# Side-chain changes in a minibinder against a DUF985 protein

Target, a DUF985 domain-containing protein from Pseudomonadota: MNTPTAEALIQRLKLQPHPEGGYFRQTWVAKAKDGTRPAGTCIYFLLKAGENSHWHRVDAVEIWHYYAGAPLILSLSETDGGPARDVILGPDFAQGQEPQRIVPKGVWQAARSTGDYTLVGCTVSPGFRFEGFELAPVGFDIARA

Starting binder, 63 residues: SARRRRIIREARRLAREHREKAEEKKYAMDNGDPTEFDRQFYKLLLRISKEFQDYADELARMQ

The site is largely nonpolar. The target contributes Q16, P17, F24, Q26, F133 and L135 from strands, F130 from a helix, and P19, P137, V138 and G139 from loops. The binder's first helix meets target P17, P19 and V138, while its second runs across the target's phenylalanines toward L135 and P137.

All structures here are computer models, and all binding effects are predicted from them rather than measured. Each design is made from the best so far, called the parent, and compared with it. Changes are always in the binder.

1. Q40G removes a second-helix side chain that rests against target F130. Applied to this binder, it yields much tighter predicted binding and becomes the parent. G40 only grazes F130, while binder I48 gains contact with target F133. Glycine usually costs helix stability, but losing the glutamine may let the helix settle better against these rings.

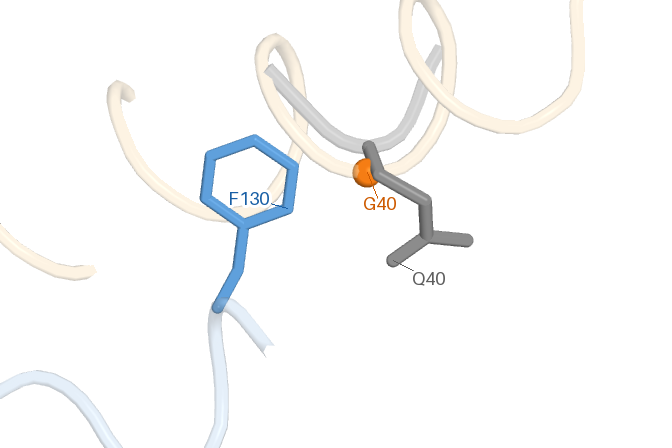
Q40G beside target F130, with the old side chain gray, the new orange and target residues blue. Only one of the repeated predictions is pictured each time, with dashes for its possible hydrogen bonds; the text follows the consensus of the predictions, so the two can differ.

2. F37R/G40D puts charges in place of a ring that lies against target F24, Q26 and F130, and of the glycine near F130. Per the model, binding moves sharply downward. No reliable bound arrangement emerges. Charges plausibly suit this aromatic patch poorly, though either change could be responsible.

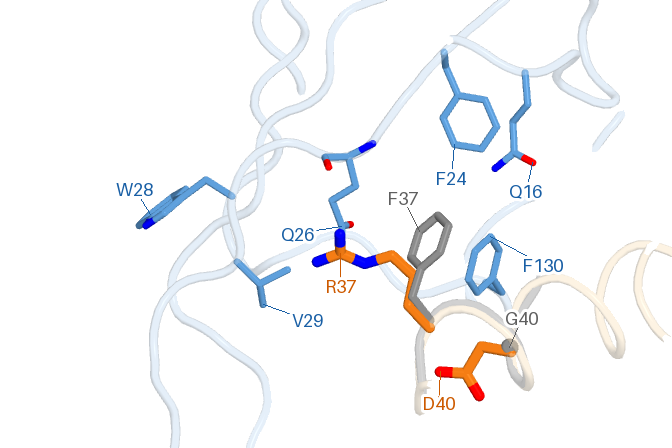
F37R/G40D laid onto the parent's pose, near target F24, Q26 and F130.

3. L14K replaces a first-helix leucine that only brushes target V138. This mutant looks like a large step backward in the prediction, and it cannot be placed on the target with confidence. So slight a contact does not explain the loss; perhaps the leucine supports the binder's own fold.

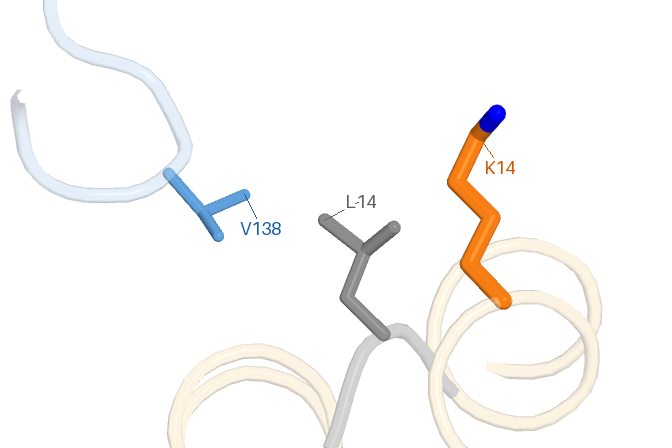
L14K beside target V138.

4. R47L/F52W replaces an arginine that hydrogen-bonds to the backbone of target F130 and F133, and enlarges a ring touching target L135 and V138. The expected effect on affinity is strongly detrimental. The bound position is uncertain. Leucine's side chain cannot make those hydrogen bonds and tryptophan may be too bulky, but their effects are not separated.

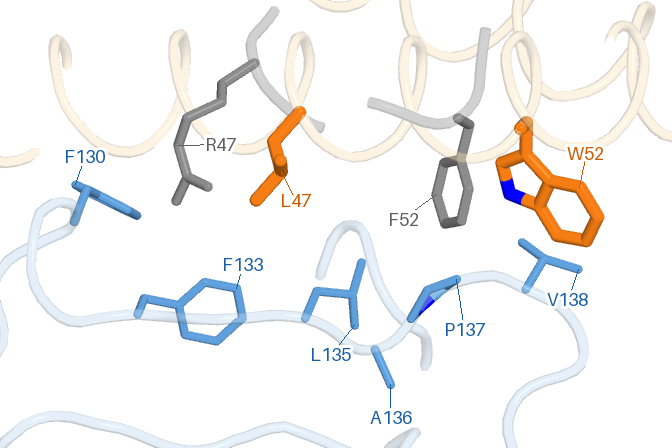
R47L/F52W with target F130, F133, L135 and V138.

5. A11S adds a hydroxyl to a small first-helix residue lying against target V138. With this change, recognition of the target is predicted to improve, and the design becomes the parent. S11 still touches V138, while binder I48 loses contact with target F133. Serine is apparently small enough to fit, but the contacts do not explain the gain.

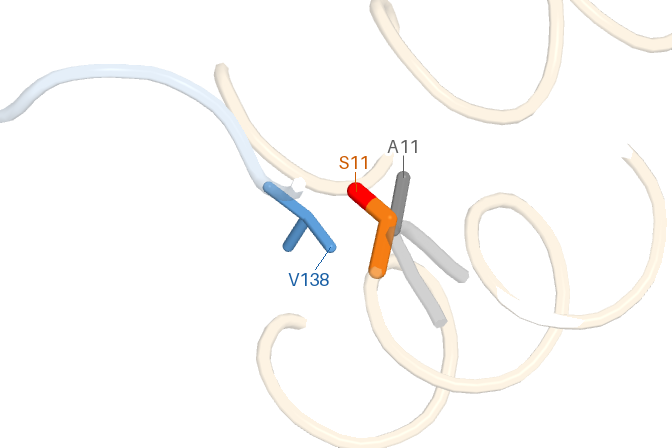
A11S beside target V138.

6. I48Y puts a large aromatic in the second helix, where isoleucine touches target L135. It is predicted to be highly detrimental to binding. Y48 contacts target F133 and L135 and hydrogen-bonds to the L135 backbone, but binder R47 loses its bond to target F130. The ring may win its own contacts by disturbing the surrounding fit.

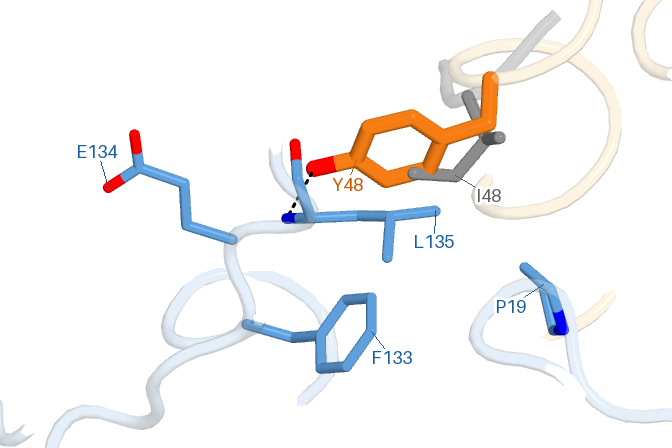
I48Y with target P19, F133 and L135.

7. H18T/F52H changes a first-helix histidine resting on target P19 and a second-helix phenylalanine against target L135 and V138. The pair yields a tighter binder in the model, and both changes carry forward. T18 makes no consistent target contact and H52 only skims L135 and V138, but binder L45 now reaches P19. The helices may seat differently, though neither change can be credited alone.

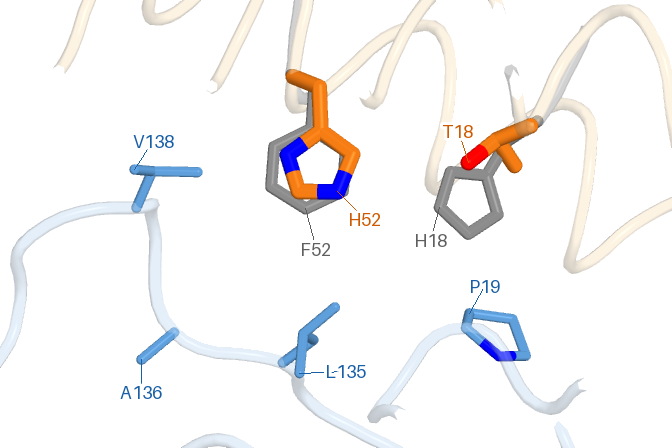
H18T/F52H with target P19, L135 and V138.

8. H52I swaps that histidine, in light contact with target L135 and V138, for a branched nonpolar residue. Computed binding falls steeply from the parent's. I52 finds no lasting contact with the target. Hydrophobicity alone seems insufficient here, and histidine's flat shape or polarity may matter.

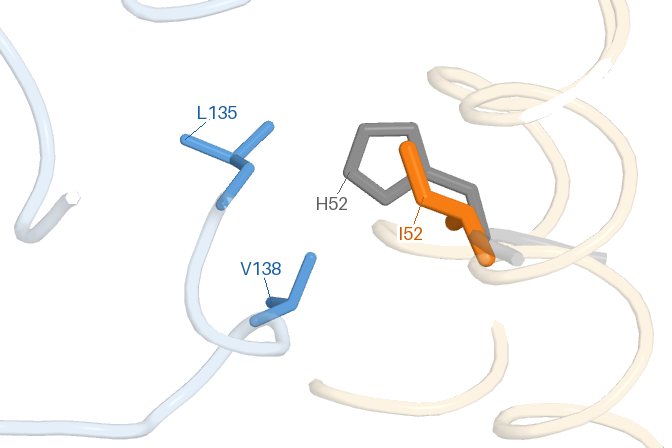
H52I with target L135 and V138.

9. L45V/I48T shortens two second-helix residues that both touch target P19, with I48 also reaching target L135. In the model, this looks like a major setback. Both new residues keep P19, and binder L44 now touches it too, but T48 loses L135. Reduced nonpolar reach is a plausible cause, as is the weak helix preference of valine and threonine.

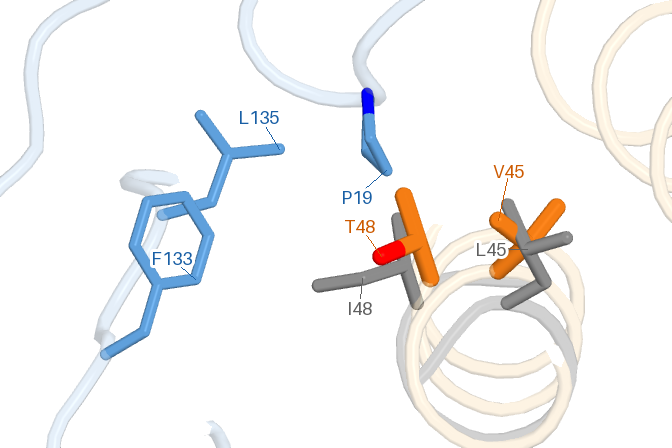
L45V/I48T with target P19, F133 and L135.

10. S11L enlarges the serine that sits against target V138. The predicted effect on affinity is severely detrimental. L11 still touches V138, but binder I7 loses target V138 and G139, and binder R3 loses its hydrogen bond to the G139 backbone. The extra bulk probably pushes the start of the first helix off this loop.

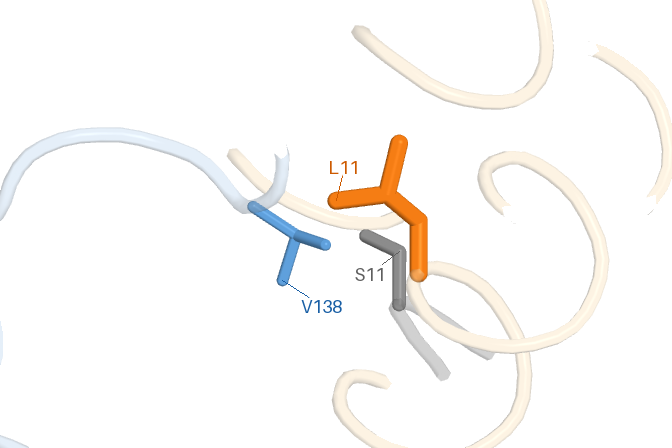
S11L beside target V138.

11. L45F/E51I enlarges the leucine on target P19 and removes a charge at the fringe of target L135. Should both changes be made, recognition is expected to deteriorate greatly. The model gives no trustworthy complex. Crowding at P19 or the loss of a helix-friendly glutamate could each contribute.

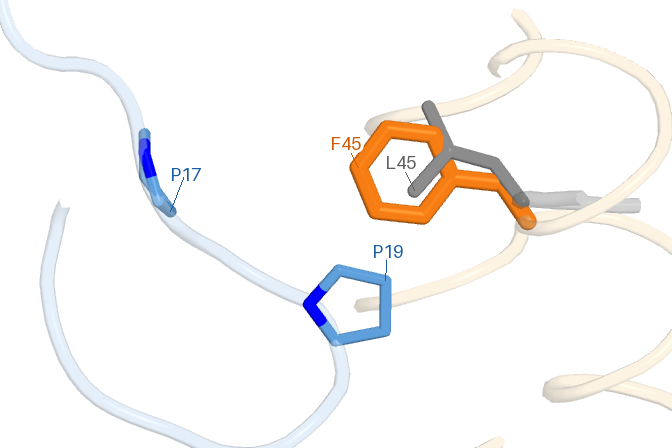
L45F with target P17 and P19.

12. S11M gives the position facing target V138 a long, flexible side chain. Relative to the parent, it is predicted to harm binding greatly. M11 touches target P137 as well as V138, so a wider reach is no guarantee of a better interface. Together with S11L, this suggests that the helix needs a small residue to approach the loop closely.

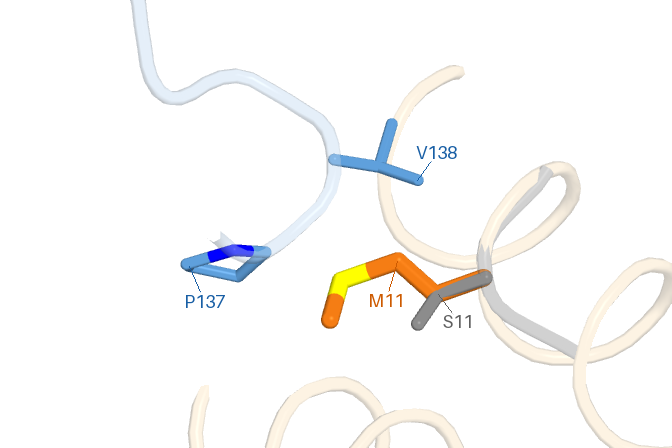
S11M with target P137 and V138.

13. F41L/L45I replaces a second-helix ring nestled among target Q16, P19, F24 and F130, along with the leucine on P19. This yields a looser binder in the prediction. L41 loses Q16 and I45 hardly reaches P19, although binder K25 gains a hydrogen bond to Q16. That bond apparently fails to make up for the thinner packing.

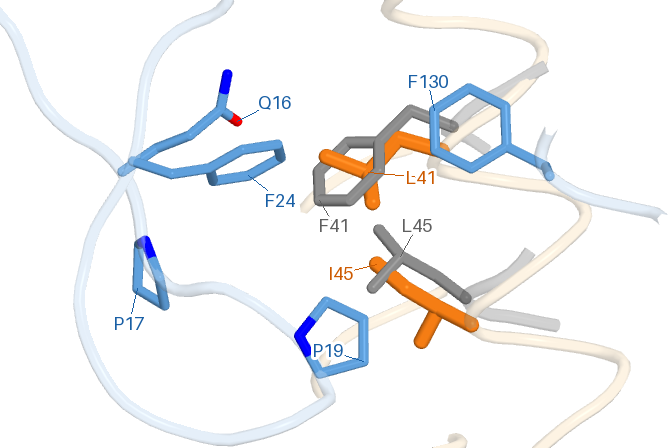
F41L/L45I with target Q16, P19, F24 and F130.

14. L44Q/H52M changes a leucine lying against target F130 and F133, and the histidine skimming target L135 and V138. Modelled binding moves far downward. Q44 keeps only F130, and M52 just brushes L135. A polar amide is probably a poor partner for the phenylalanines, but design 8 suggests that losing the histidine could also be costly.

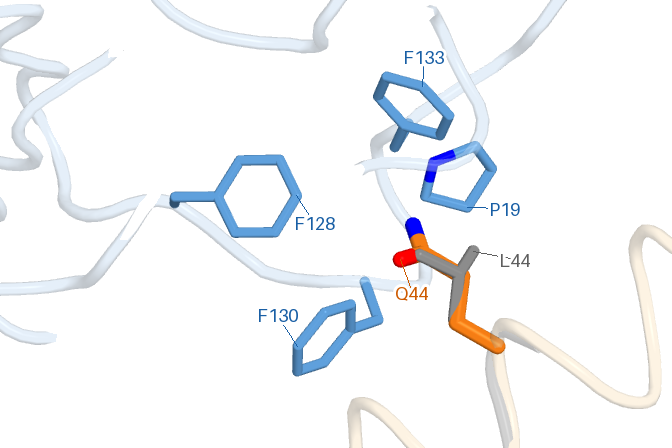
L44Q with target P19, F130 and F133.

15. I7L/I48L shifts the branch point of two isoleucines, the first touching target V138 and G139, the second target P19 and L135. The prediction looks like a wash, so the parent stays. L48 keeps its partners, while L7 keeps only V138. Binder L14 and Y55 gain V138, but binder F41 loses target Q16 and binder L45 loses P19. These gains and losses may cancel.

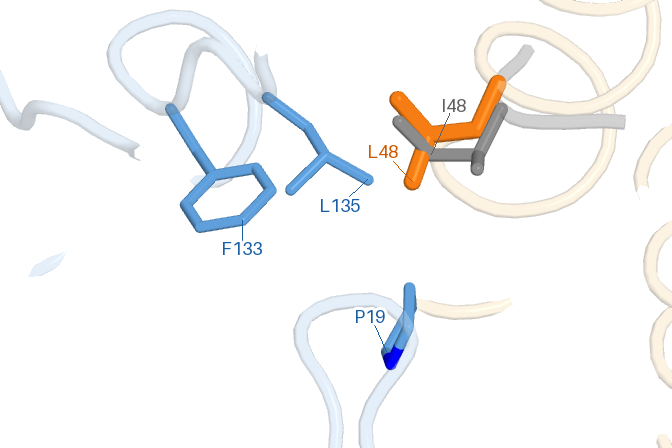
I48L with target P19, F133 and L135.

16. I48Y is now made in the parent carrying H18T/F52H, where the isoleucine touches target P19 and L135. The expected effect on affinity is again strongly detrimental. Y48 lies against target F133 and L135 and hydrogen-bonds to the backbone of both, but neither it nor binder L45 holds P19. Tyrosine seems too large for this position in either parent.

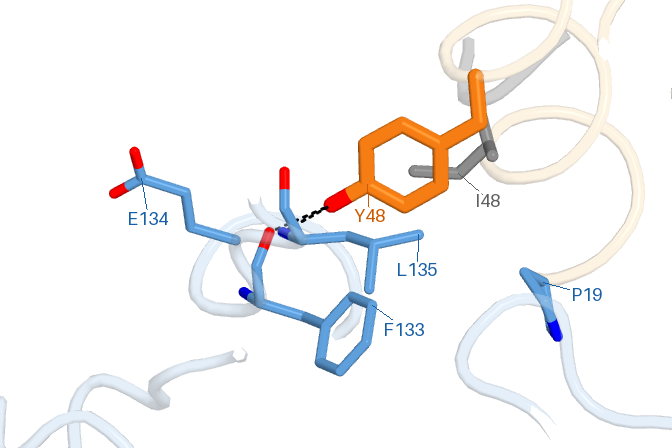
I48Y with target P19, F133, E134 and L135.

17. F41S/Y55K removes two second-helix rings, one among target Q16, P19, F24 and F130, the other on target P137. With these changes, predicted recognition deteriorates sharply. K55 still touches P137, whereas S41 retains only F130. The contacts point toward a gap at position 41, although this pair cannot establish that.

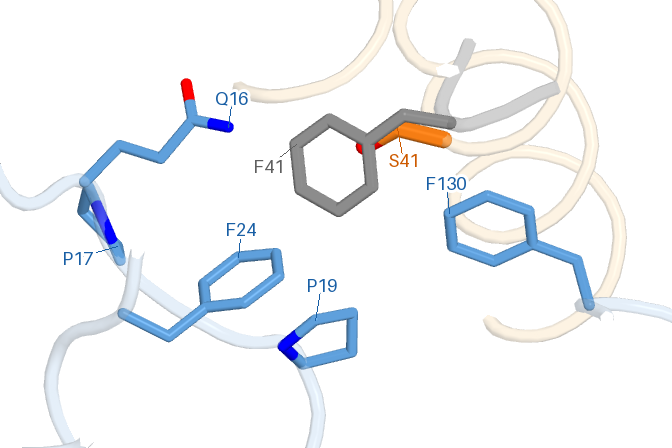
F41S with target Q16, P19, F24 and F130.

18. F37L/L44P alters the ring on target F24, Q26 and F130 and the leucine on target F130 and F133. By the model, the pair is likely very damaging to binding. No dependable placement is found. Proline lacks the backbone NH that a helix needs and may kink the second helix, so the cost of F37L alone is unknown.

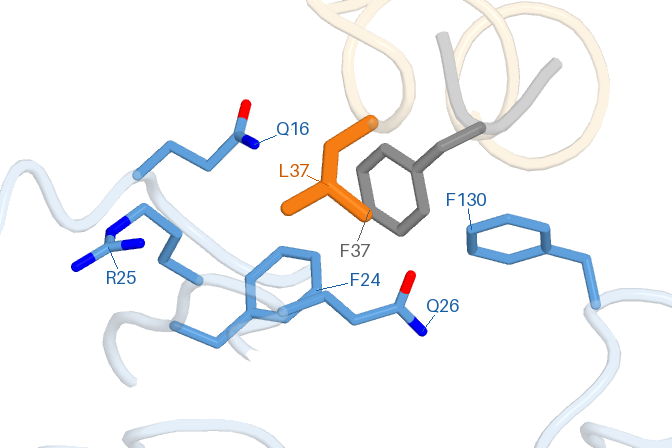
F37L laid onto the parent's pose, near target F24, Q26 and F130.

19. F41T changes only the phenylalanine that contacts target Q16, P19, F24 and F130. It yields much looser predicted binding. T41 reaches just F24, while binder K21 gains target P17 and binder L44 gains P19. This isolates position 41 and suggests that its neighbours cannot stand in for a large side chain spanning the patch.

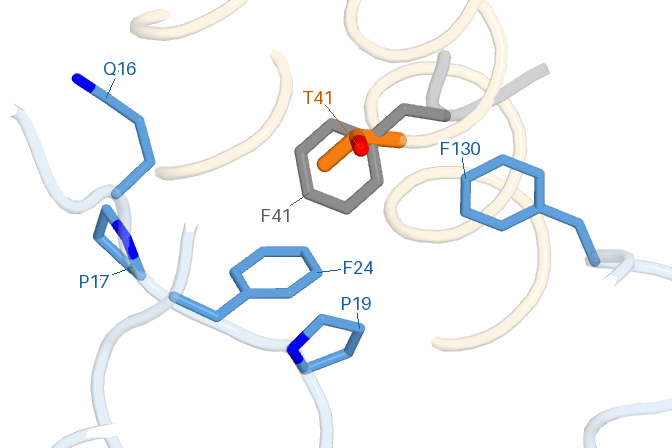
F41T with target Q16, P19, F24 and F130.

The best overall is design 7, which carries A11S/H18T/Q40G/F52H. Its interface is modelled with confidence, and it is predicted to bind far better than the start.

Final sequence: SARRRRIIRESRRLARETREKAEEKKYAMDNGDPTEFDRGFYKLLLRISKEHQDYADELARMQ

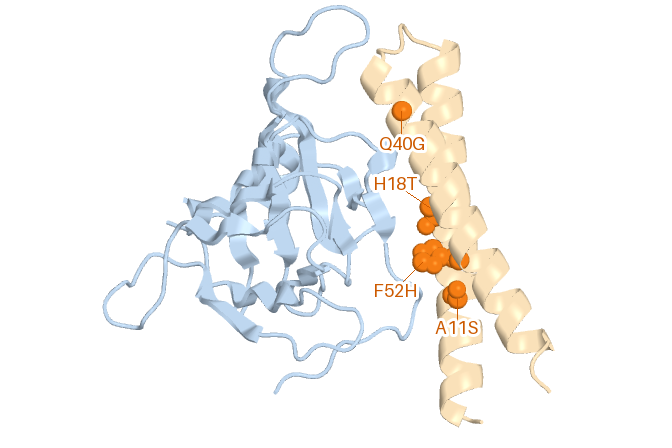
The final complex, with the target pale blue, the binder pale orange and side chains that differ from the start as orange spheres.

The predictions favor a nonpolar face on the binder's second helix. Binder F37 and F41 cover target F24 and F130, with the clearest case for a large ring at 41. Medium aliphatic residues at binder 44, 45 and 48 cover target F130, F133, P19 and L135, and leucine appears tolerable in place of I48. Binder R47 hydrogen-bonds to the target backbone, and binder Y55 rests on target P137. On the first helix, R3, I7, E10 and a small residue at 11 hold the target's V138–G139 loop.

They also favor glycine over glutamine at binder 40, and histidine at 52 together with threonine at 18. They disfavor bulk at 11, tyrosine at 48, small polar residues at 41, lysine at 14 and isoleucine at 52. Paired changes warn, less conclusively, against charges at 37 and 40, glutamine or proline at 44, and losing R47. On this target, a new contact seems worth having only when the surrounding fit survives it.